User: A single glutamate on one helix of this target is touched by both CDR2 and CDR3 of a nanobody, with a small polar side chain and a tyrosine among those that reach it. The target is the HTH marR-type domain-containing protein from Aeribacillus, and numbering is sequential along each chain.
Target sequence: MNPTSSSMTELENEFIRIFRDLRNFYTMGKKYGLSRNEFFIMKFLLKNGPQKLSTISQESDISPSFLTGITDQLIEKGYIERNRSKKDRRIVQISLTKKGEETIIAVQQDLIQYMRSKFNAFTEEEIQDLIRLLRKIP
Starting nanobody: QVQLVETGGGLVQAGGSLRLSCATSGFDMTYYLMGWYRQAPGKERELVASITPSRRAEYADSVKGRFTISRDNAKNTISLEMNSLKPDDTAVYYCNISDYLNKRFENWGQGTQVTVSS

The two are predicted to dock like this:
Amino acid sequence: MNPTSSSMTELENEFIRIFRDLRNFYTMGKKYGLSRNEFFIMKFLLKNGPQKLSTISQESDISPSFLTGITDQLIEKGYIERNRSKKDRRIVQISLTKKGEETIIAVQQDLIQYMRSKFNAFTEEEIQDLIRLLRKIP
Amino acid sequence: QVQLVETGGGLVQAGGSLRLSCATSGFDMTYYLMGWYRQAPGKERELVASITPSRRAEYADSVKGRFTISRDNAKNTISLEMNSLKPDDTAVYYCNISDYLNKRFENWGQGTQVTVSS
């Protein structure tokens, strides 16, 4: 049975409300001096380890020239560094510094606490159901 | 539910090598301190090696230069490459996960036996 027009209107209203709250979410990165793109790159490096700029550009869909600017800013802040690969010294990689590692983990912990606060009325089963349902959206 | 499953233990002659692996599930280990501990019979559990989220490793003095810890956050695994094994390395080896910054969370695998014969 297909969803009704009234249920679609209700769903739209709930998404608008939730999206408005998520704007406050972005201020957490700024508390640590991070833009949205800087945050993404640091999380990517934490997950995947040292990476070439070309790999980051491909996975993020950020142009190489724009990515260079973002990485220069992160280097200036002391959050990442450029190193030659130990396996192949022709390859230059980007990696997190200790300061960068500590910073991105602190931001992630704040994000987790924010999410816990938003969903504290839910059981674990309800959270898993919500994740499953959201994944149906293309 | 958080699970850590160690594999790769066994019997090996002194001077030999083994590689331990720990598969994690039920959470994203990317943000956590990971480690290997060991416990010989009648002794307290001791740290062997630890590795931070960004792959900075520390080792017990007794294994430094012989053991190498590594992690693959995308695959949710950590490994311990053990070379130049000695009878004193005989123990149950445990995979461990803990909070990197605040130490509020900690979990352990069931362990895998390593036996080094002389």
């Amino acid at each position: 049975m297909n969803p009704t027009s009234s249920s679609m209107t209700e769903l739209e209203n709930e998404f608008i409300r939730i999206f408005r709250d998520l704007r406050n979410f972005y201020t957490m990165g700024k508390k640590y001096g991070l833009s949205r793109n800087e945050f993404f790159i640091m999380k990517f490096l934490l997950k995947n380890g040292p990476q070439k700029l070309s790999t980051i550009s491909q996975e993020s869909d950020i142009s190489p020239s724009f990515l260079t600017g973002i990485t220069d800013q992160l280097i200036e802040k002391g959050y990442i560094e450029r190193n030659r690969s130990k396996k192949d010294r022709r390859i230059v990689q980007i990696s997190l510094t200790k300061k960068g590692e500590e910073t991105i983990i602190a931001v992630q912990q704040d994000l987790i606490q924010y999410m816990r606060s938003k969903f504290n009325a839910f059981t674990e089963e309800e959270i898993q159901d919500l994740i499953r349902l959201l994944r149906k959206i293309p | 539910q958080v699970q850590l499953v160690e594999t790769g233990g066994g019997l090996v002659q002194a001077g030999g090598s083994l590689r331990l692996s720990c598969a994690t599930s039920g959470f994203d280990m990317t943000y956590y301190l990971m480690g290997w501990y060991r416990q010989a019979p009648g002794k307290e559990r001791e740290l062997v090696a630890s590795i931070t989220p960004s792959r900075r490793a520390e080792y017990a003095d007794s294994v430094k230069g012989r053991f190498t810890i590594s992690r693959d956050n995308a695959k949710n695994t950590i490994s311990l490459e053990m070379n130049s094994l000695k009878p004193d390395d005989t123990a149950v080896y445990y995979c461990n996960i803990s909070d990197y910054l605040n130490k509020r969370f900690e979990n352990w695998g069931q362990g895998t036996q390593v036996t080094v014969s002389s």
What does the starting interface look like?

Advisor: That glutamate is target Glu101. Binder Thr52, Ser54 and Tyr100 all hydrogen-bond to it. Next to it, target Ile105 offers a greasy patch, while target Leu46 and Lys47 lie under CDR1 and the tip of CDR2. Nothing here has been measured: the structures and the binding outcomes are all computational predictions. The starting design is the first lead, and each candidate is compared with the current lead.

User: Could you advise me whether L101N, in CDR3, weakens or strengthens the binder's grip on the target?

Advisor: Weakens it greatly, by prediction, so the lead is unchanged. Leu101 packs on target Ile105, Ala106 and Gln109. Asn101 has no reliably modelled position. A likely reason is that asparagine, being polar, replaces the greasy contact with Ile105 and Ala106 poorly.

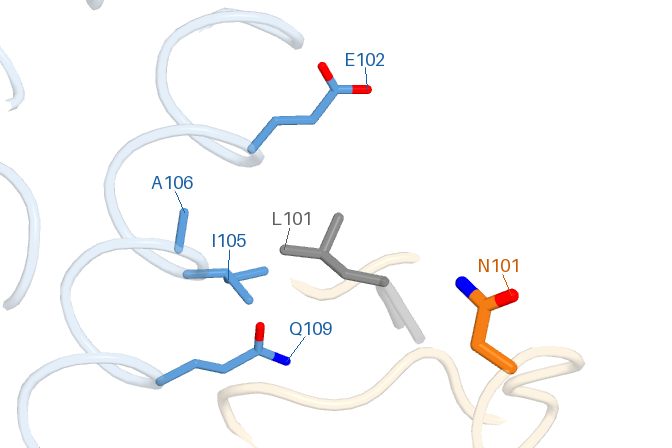
L101N laid onto the earlier design's pose, with the old side chain gray, the new one orange and target residues Glu102, Ile105, Ala106 and Gln109 blue. The close-ups each come from a single predicted structure, whose polar contacts are dashed; a bond that most other predictions lack is treated as absent in the text.

User: Is binding better or worse with T30N/F105L, one substitution in CDR1 and one in CDR3?

Advisor: Much worse, the predictions say, and neither substitution is kept. Thr30 packs on target Leu46 and Lys47 and hydrogen-bonds to Lys47, whereas Phe105 has no steady contact with the target. The candidate's own contacts can't be read with confidence. Disturbing the Thr30 contacts may be part of the cause, but the pair doesn't separate the two effects.

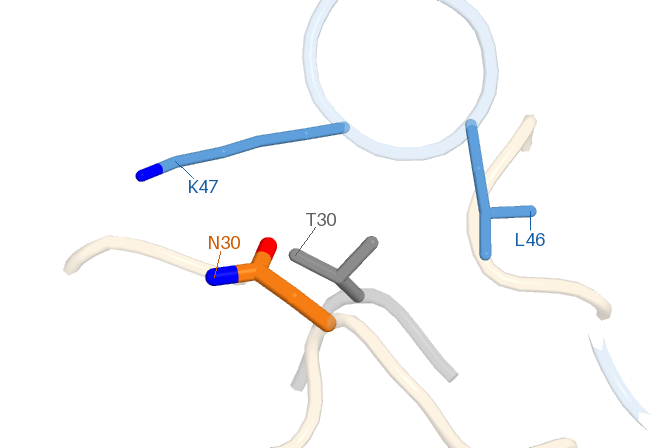
T30N beside target residues Leu46 and Lys47.

User: Will the target be bound less tightly after T52L/L101G, in CDR2 and CDR3?

Advisor: Yes, far less tightly, as predicted, and the lead stays. Thr52 hydrogen-bonds to target Glu101, and Leu101 packs on Ile105, Ala106 and Gln109. Neither new residue is placed reliably. Leucine can't form a side-chain hydrogen bond and glycine has no side chain to pack, so both changes plausibly cost something; their shares are unknown.

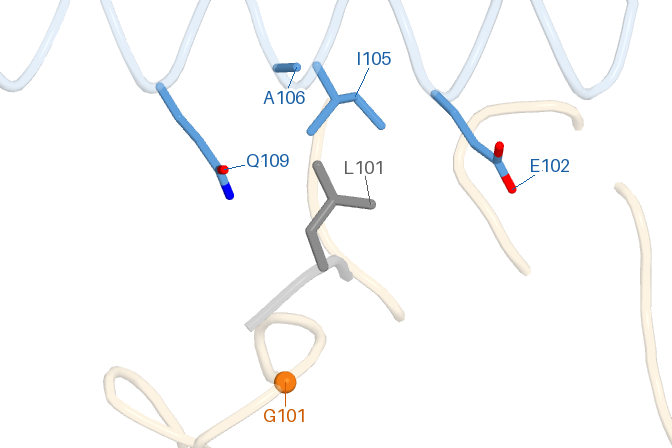
L101G laid onto the earlier design's pose, near target residues Glu102, Ile105, Ala106 and Gln109.

User: Does Y100R/L101I, two neighbours in CDR3, weaken or strengthen the grip?

Advisor: It is predicted to weaken it greatly, so both residues revert. Tyr100 hydrogen-bonds to target Glu101 and packs on Glu101, Glu102 and Ile105, beside Leu101 on its own patch. Arginine's positive charge might seem suited to two glutamates, yet no dependable pose emerges. Perhaps charge doesn't make up for the lost aromatic ring, though L101I may contribute too.

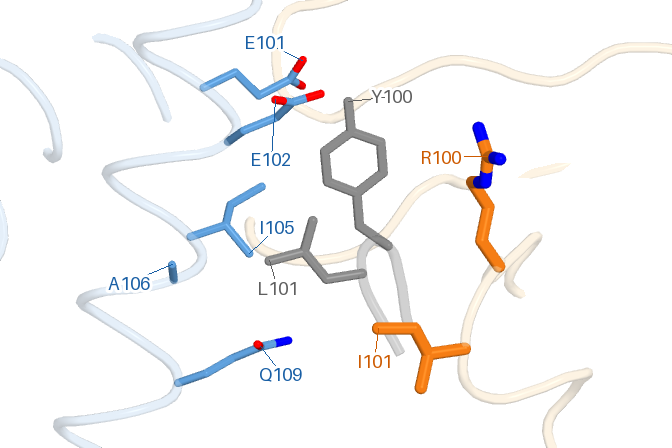
Y100R and L101I laid onto the earlier design's pose, with target residues Glu101, Glu102, Ile105, Ala106 and Gln109.

User: Is binding better or worse with Y31W/S54K, in CDR1 and CDR2?

Advisor: Worse, by prediction, and the current lead stands. Tyr31 packs on target Leu46 and Gln108. Ser54 packs on Leu96 and Glu101, and hydrogen-bonds to Glu101 through both its backbone and its side chain. The new contacts are too uncertain to describe. Both replacements are larger than the originals, so crowding is a possible reason, but the pair can't show which one matters.

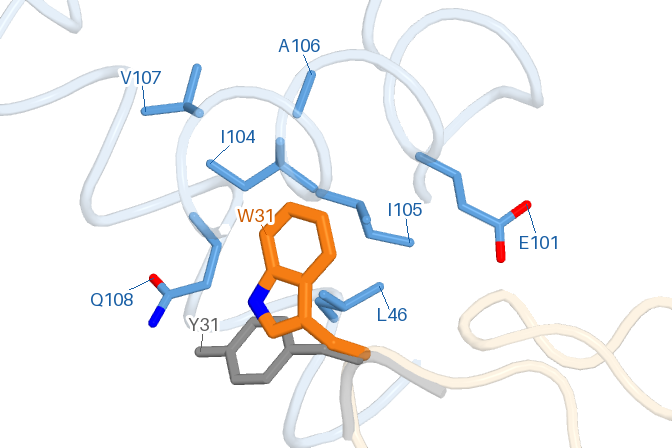
Y31W laid onto the earlier design's pose, among target residues Leu46, Glu101, Ile105 and Gln108.

User: And Y31L alone: will the target be bound less tightly?

Advisor: Yes, far less tightly according to the predictions, and Tyr31 stays. In the lead it packs on target Leu46 and Gln108; the leucine version gives no trustworthy placement. With only one change, the loss belongs to this position. Leucine is greasy but lacks the aromatic ring, which may be what the site misses.

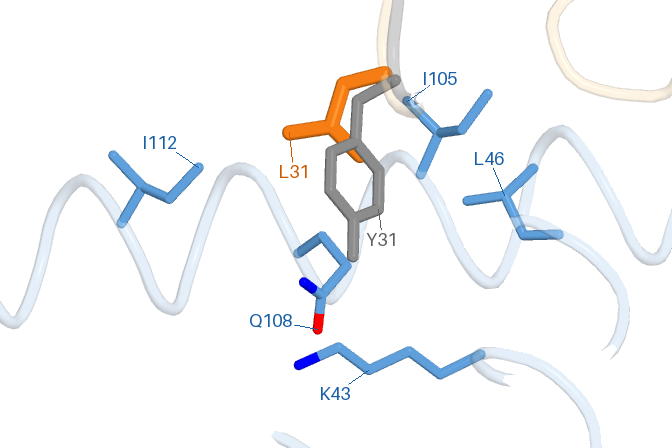
Y31L near target residues Lys43, Leu46, Ile105, Gln108 and Ile112.

User: Y31F/P53V keeps the ring at position 31 and also changes CDR2. Does it weaken or strengthen the grip?

Advisor: The predicted grip is much weaker, so the lead is unchanged. Phe31 lacks only tyrosine's hydroxyl, while Pro53, which packs on target Leu46 and Ile105, becomes valine. The model settles on no clear pose. Valine is greasy too but lacks proline's rigid ring, so a change in loop shape is possible; the pair leaves the cause open.

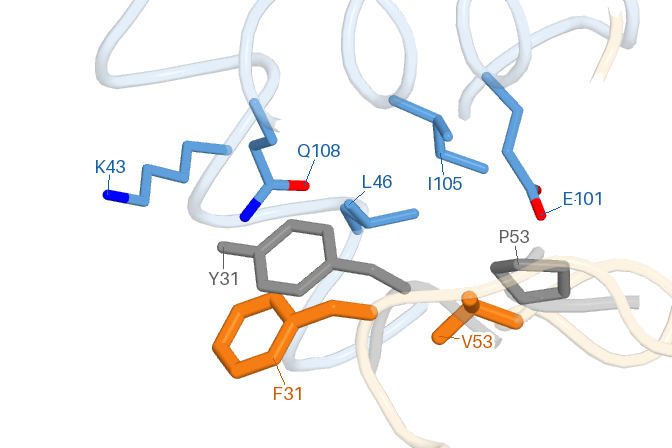
Y31F and P53V near target residues Lys43, Leu46, Glu101, Ile105 and Gln108.

User: Is binding better or worse with T52S, a small change in CDR2?

Advisor: Worse, as modelled, and Thr52 remains. Threonine hydrogen-bonds to target Glu101. Serine keeps a hydroxyl and loses only a methyl group, and its own contacts are not confidently resolved. The listed contacts don't explain the drop; the missing methyl is the only chemical difference, so it may matter.

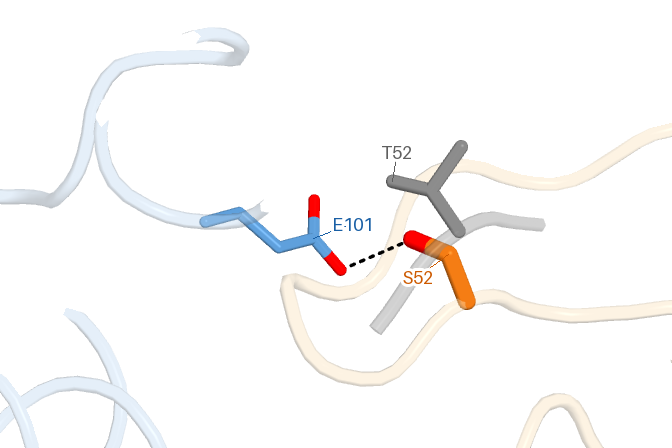
T52S beside target residue Glu101.

User: Will the target be bound less tightly after R55F, also in CDR2?

Advisor: Yes, far less tightly, by prediction, so Arg55 is kept. Its side chain hydrogen-bonds to the backbone of target Leu46 and Lys47 and packs on Gly49. Phe55 can't be placed with confidence. Phenylalanine has bulk but no polar group to replace those hydrogen bonds, which probably accounts for much of the loss.

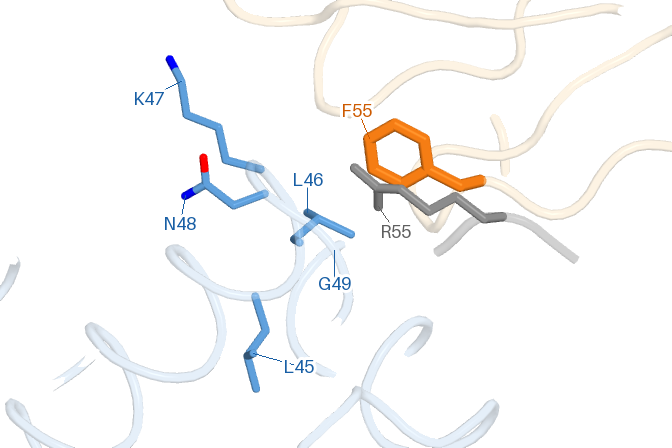
R55F near target residues Leu45, Leu46, Lys47, Asn48 and Gly49.

User: Could you advise me whether Y100G, in CDR3, weakens or strengthens the grip?

Advisor: Weakens it greatly, the predictions indicate, and the lead holds. Tyr100 hydrogen-bonds to target Glu101 and packs on Glu101, Glu102 and Ile105. Glycine has no side chain to do either, and the resulting pose is unclear. Here the change stands alone, so the loss can be assigned to removing this tyrosine.

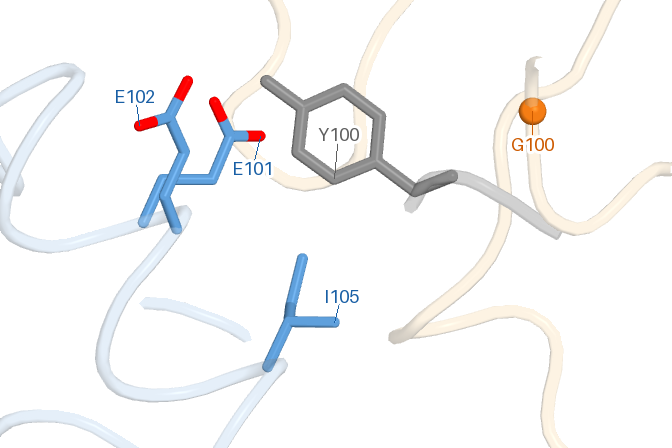
Y100G laid onto the earlier design's pose, with target residues Glu101, Glu102 and Ile105.

User: Is binding better or worse with T30F/Y100F, which puts a phenylalanine in both CDR1 and CDR3?

Advisor: Much worse, by prediction, and neither is carried forward. Thr30 hydrogen-bonds to target Lys47, and Tyr100 to Glu101; phenylalanine can make neither bond with its side chain. No firm contacts can be read for the candidate. Losing that polarity is a plausible reason, though the pair can't say at which position it counts more.

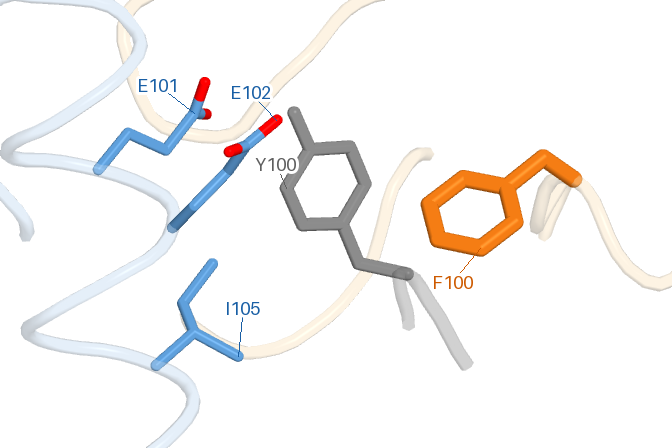
Y100F laid onto the earlier design's pose, with target residues Glu101, Glu102 and Ile105.

User: Will the target be bound less tightly after R55G?

Advisor: Yes, far less tightly, as computed, so Arg55 stays again. Its hydrogen bonds to the backbone of target Leu46 and Lys47, and its packing on Gly49, all need a side chain that glycine lacks. The new pose is not dependable. Phenylalanine and glycine both fail here, which fits a need for arginine's polar reach rather than for bulk alone.

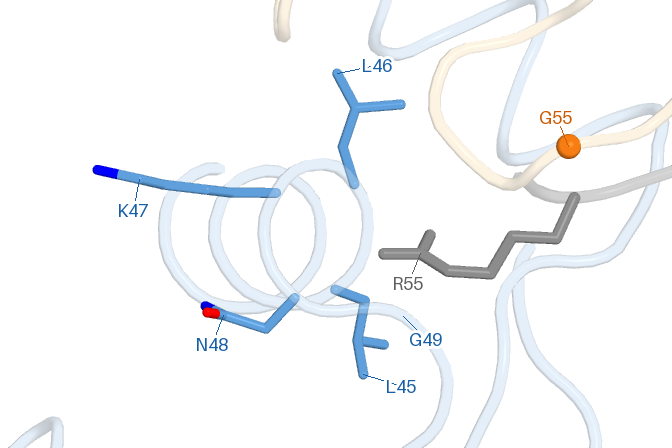
R55G near target residues Leu45, Leu46, Lys47, Asn48 and Gly49.

User: Does D28Y/R56G, in CDR1 and CDR2, weaken or strengthen the grip?

Advisor: It weakens it greatly in the predictions, and the lead is unchanged. Asp28 forms a salt bridge with target Lys47. Arg56 hydrogen-bonds to the backbone of Leu96 and packs on Thr97 and Lys98. Tyrosine has no negative charge to offer Lys47, and glycine has no side chain to reach Leu96. Either loss could matter, and the candidate's pose is too uncertain to tell them apart.

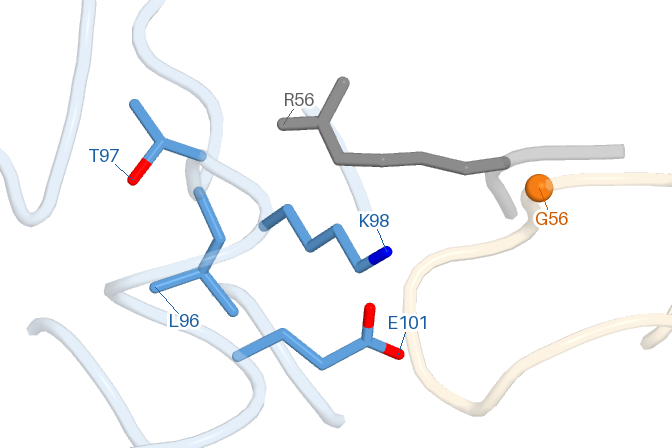
R56G near target residues Leu96, Thr97, Lys98 and Glu101.

User: Is binding better or worse with E106L, near the end of CDR3?

Advisor: Better, by prediction, and E106L joins the lead. Neither Glu106 nor Leu106 steadily touches the target. Elsewhere, binder Asp99 gains a hydrogen bond to target Gln109, while Arg56 stops packing on Lys98. These small shifts don't clearly explain the gain. An indirect effect within the binder is possible, but the contacts don't show one.

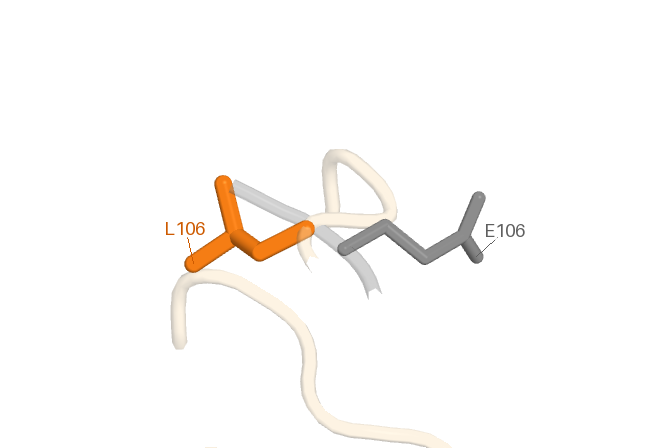
E106L, with no target residue close enough to be drawn.

User: On that new lead, will the target be bound less tightly after R56Y/L101N?

Advisor: No, more tightly, as predicted, so both are carried forward. Arg56 hydrogen-bonds to the backbone of target Leu96 and packs on Thr97. Tyr56 keeps both contacts, and adds packing on Lys98 and a hydrogen bond to its backbone. Leu101 gives up its packing on Ile105 and Ala106, while Asn101 hydrogen-bonds to Gln109, a residue Asp99 no longer bonds. The broader contact from Tyr56 may help offset the lost greasy packing. L101N fell badly alone in the starting design, so its effect seems to depend on context, and the pair can't divide the credit.

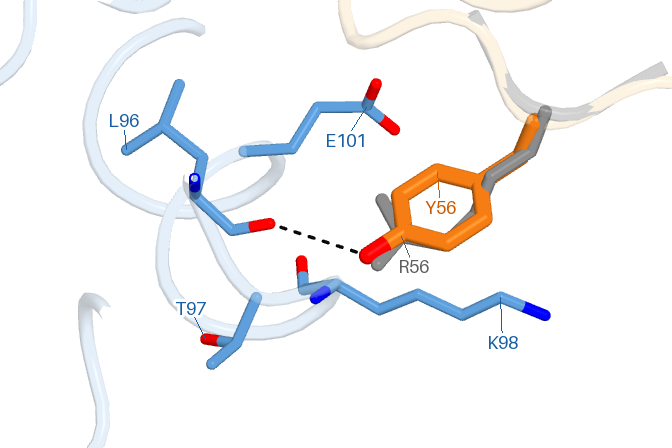
R56Y near target residues Leu96, Thr97, Lys98 and Glu101.

User: Does S54A/F105P, in CDR2 and CDR3, weaken or strengthen the grip?

Advisor: It strengthens it, the predictions say, and both become part of the lead. Ser54 loses its side-chain hydrogen bond to target Glu101, but Ala54 still packs on Leu96 and Glu101 and keeps the backbone hydrogen bond to Glu101. That side-chain bond may therefore be dispensable. Position 105 has no steady target contact before or after, and which substitution brings the gain is unknown.

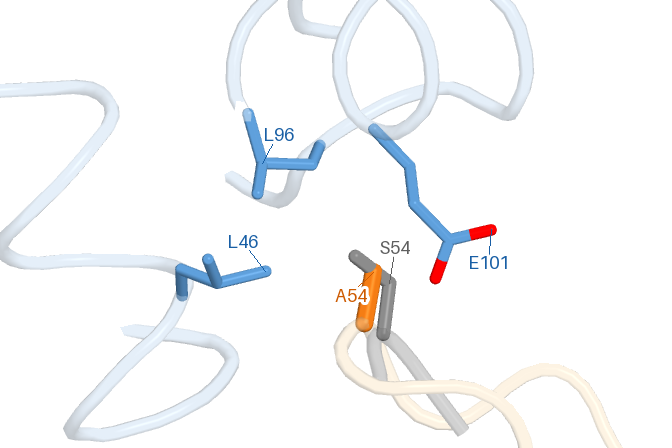
S54A near target residues Leu46, Leu96 and Glu101.

User: Is binding better or worse with A54T/Y100L?

Advisor: Much worse, by prediction, and the lead keeps Ala54 and Tyr100. The whole pose shifts. Thr54 makes only slight contact with target Glu101 and Ile105, and Leu100 packs on Gln109 instead of bonding to Glu101. Thr52 also loses its hydrogen bond to Glu101, Thr30 its bond to Lys47, and Tyr31 its packing on Ile105. New hydrogen bonds appear, from the backbones of Tyr31 and Asn73 to Gln109 and Lys47 respectively, and from Asn76 to Lys47, but they evidently don't compensate. Leucine's lack of a polar group to meet Glu101 is a likely factor, though A54T may share the blame.

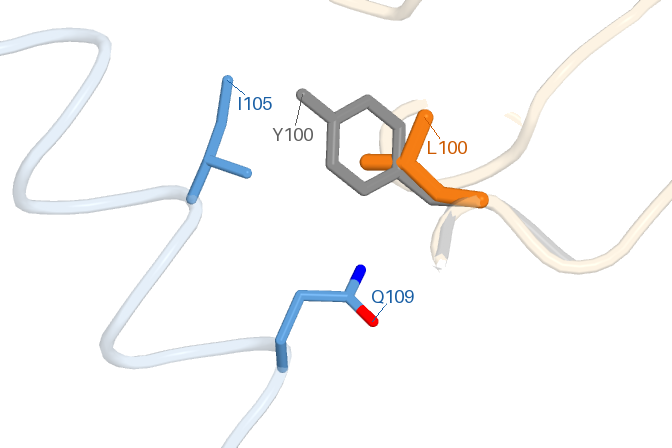
Y100L, with the old binder laid onto the new pose, near target residues Ile105 and Gln109.

User: Which design stands at the end?

Advisor: The overall best is the lead carrying E106L, R56Y, L101N, S54A and F105P. It is predicted to bind far better than the starting design, with moderate confidence in its modelled interface.
Final design: QVQLVETGGGLVQAGGSLRLSCATSGFDMTYYLMGWYRQAPGKERELVASITPARYAEYADSVKGRFTISRDNAKNTISLEMNSLKPDDTAVYYCNISDYNNKRPLNWGQGTQVTVSS

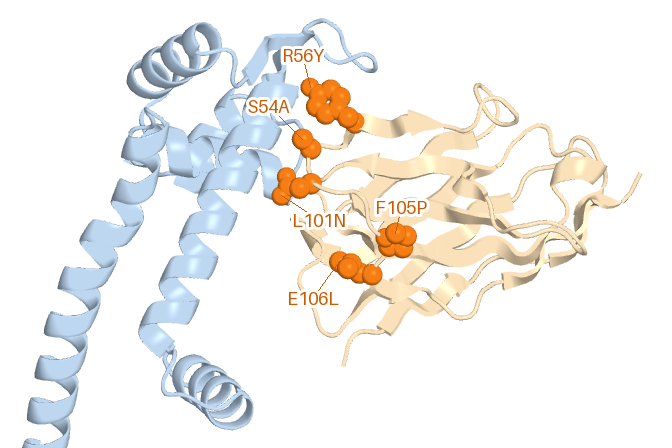
The whole final complex, target pale blue and binder pale orange, with the side chains that differ from the start as orange spheres.

User: So what does this target want from a binder?

Advisor: The predictions favor meeting target Glu101 with polar but uncharged side chains: a tyrosine at 100 and a threonine at 52. Removing Tyr100 is clearly costly, and arginine, phenylalanine and leucine there all appear in losing pairs. Even serine falls short at 52.

Around target Leu46 and Lys47, they favor arginine at 55, whose side chain reaches the backbone; neither glycine nor phenylalanine substitutes. They also favor tyrosine at 31, since leucine alone fails, while tryptophan and phenylalanine were seen only in losing pairs. Asp28, Thr30 and Pro53 look worth keeping for their contacts, but they were changed only alongside other residues, so that advice is less certain.

Position 54 seems to want something small: alanine sits in a winning pair, lysine and threonine in losing ones. At 56, a side chain that spans target Leu96 to Lys98 looks useful, and tyrosine does this in a winning pair. Position 101 depends on its surroundings, so asparagine is best judged together with its partners. Finally, residues that don't touch the target still deserve attention: leucine at 106 helps on its own, for reasons the contacts leave open.

What to avoid is trimming the anchors at 55 and 100 to glycine, or trading their polar groups for purely greasy ones.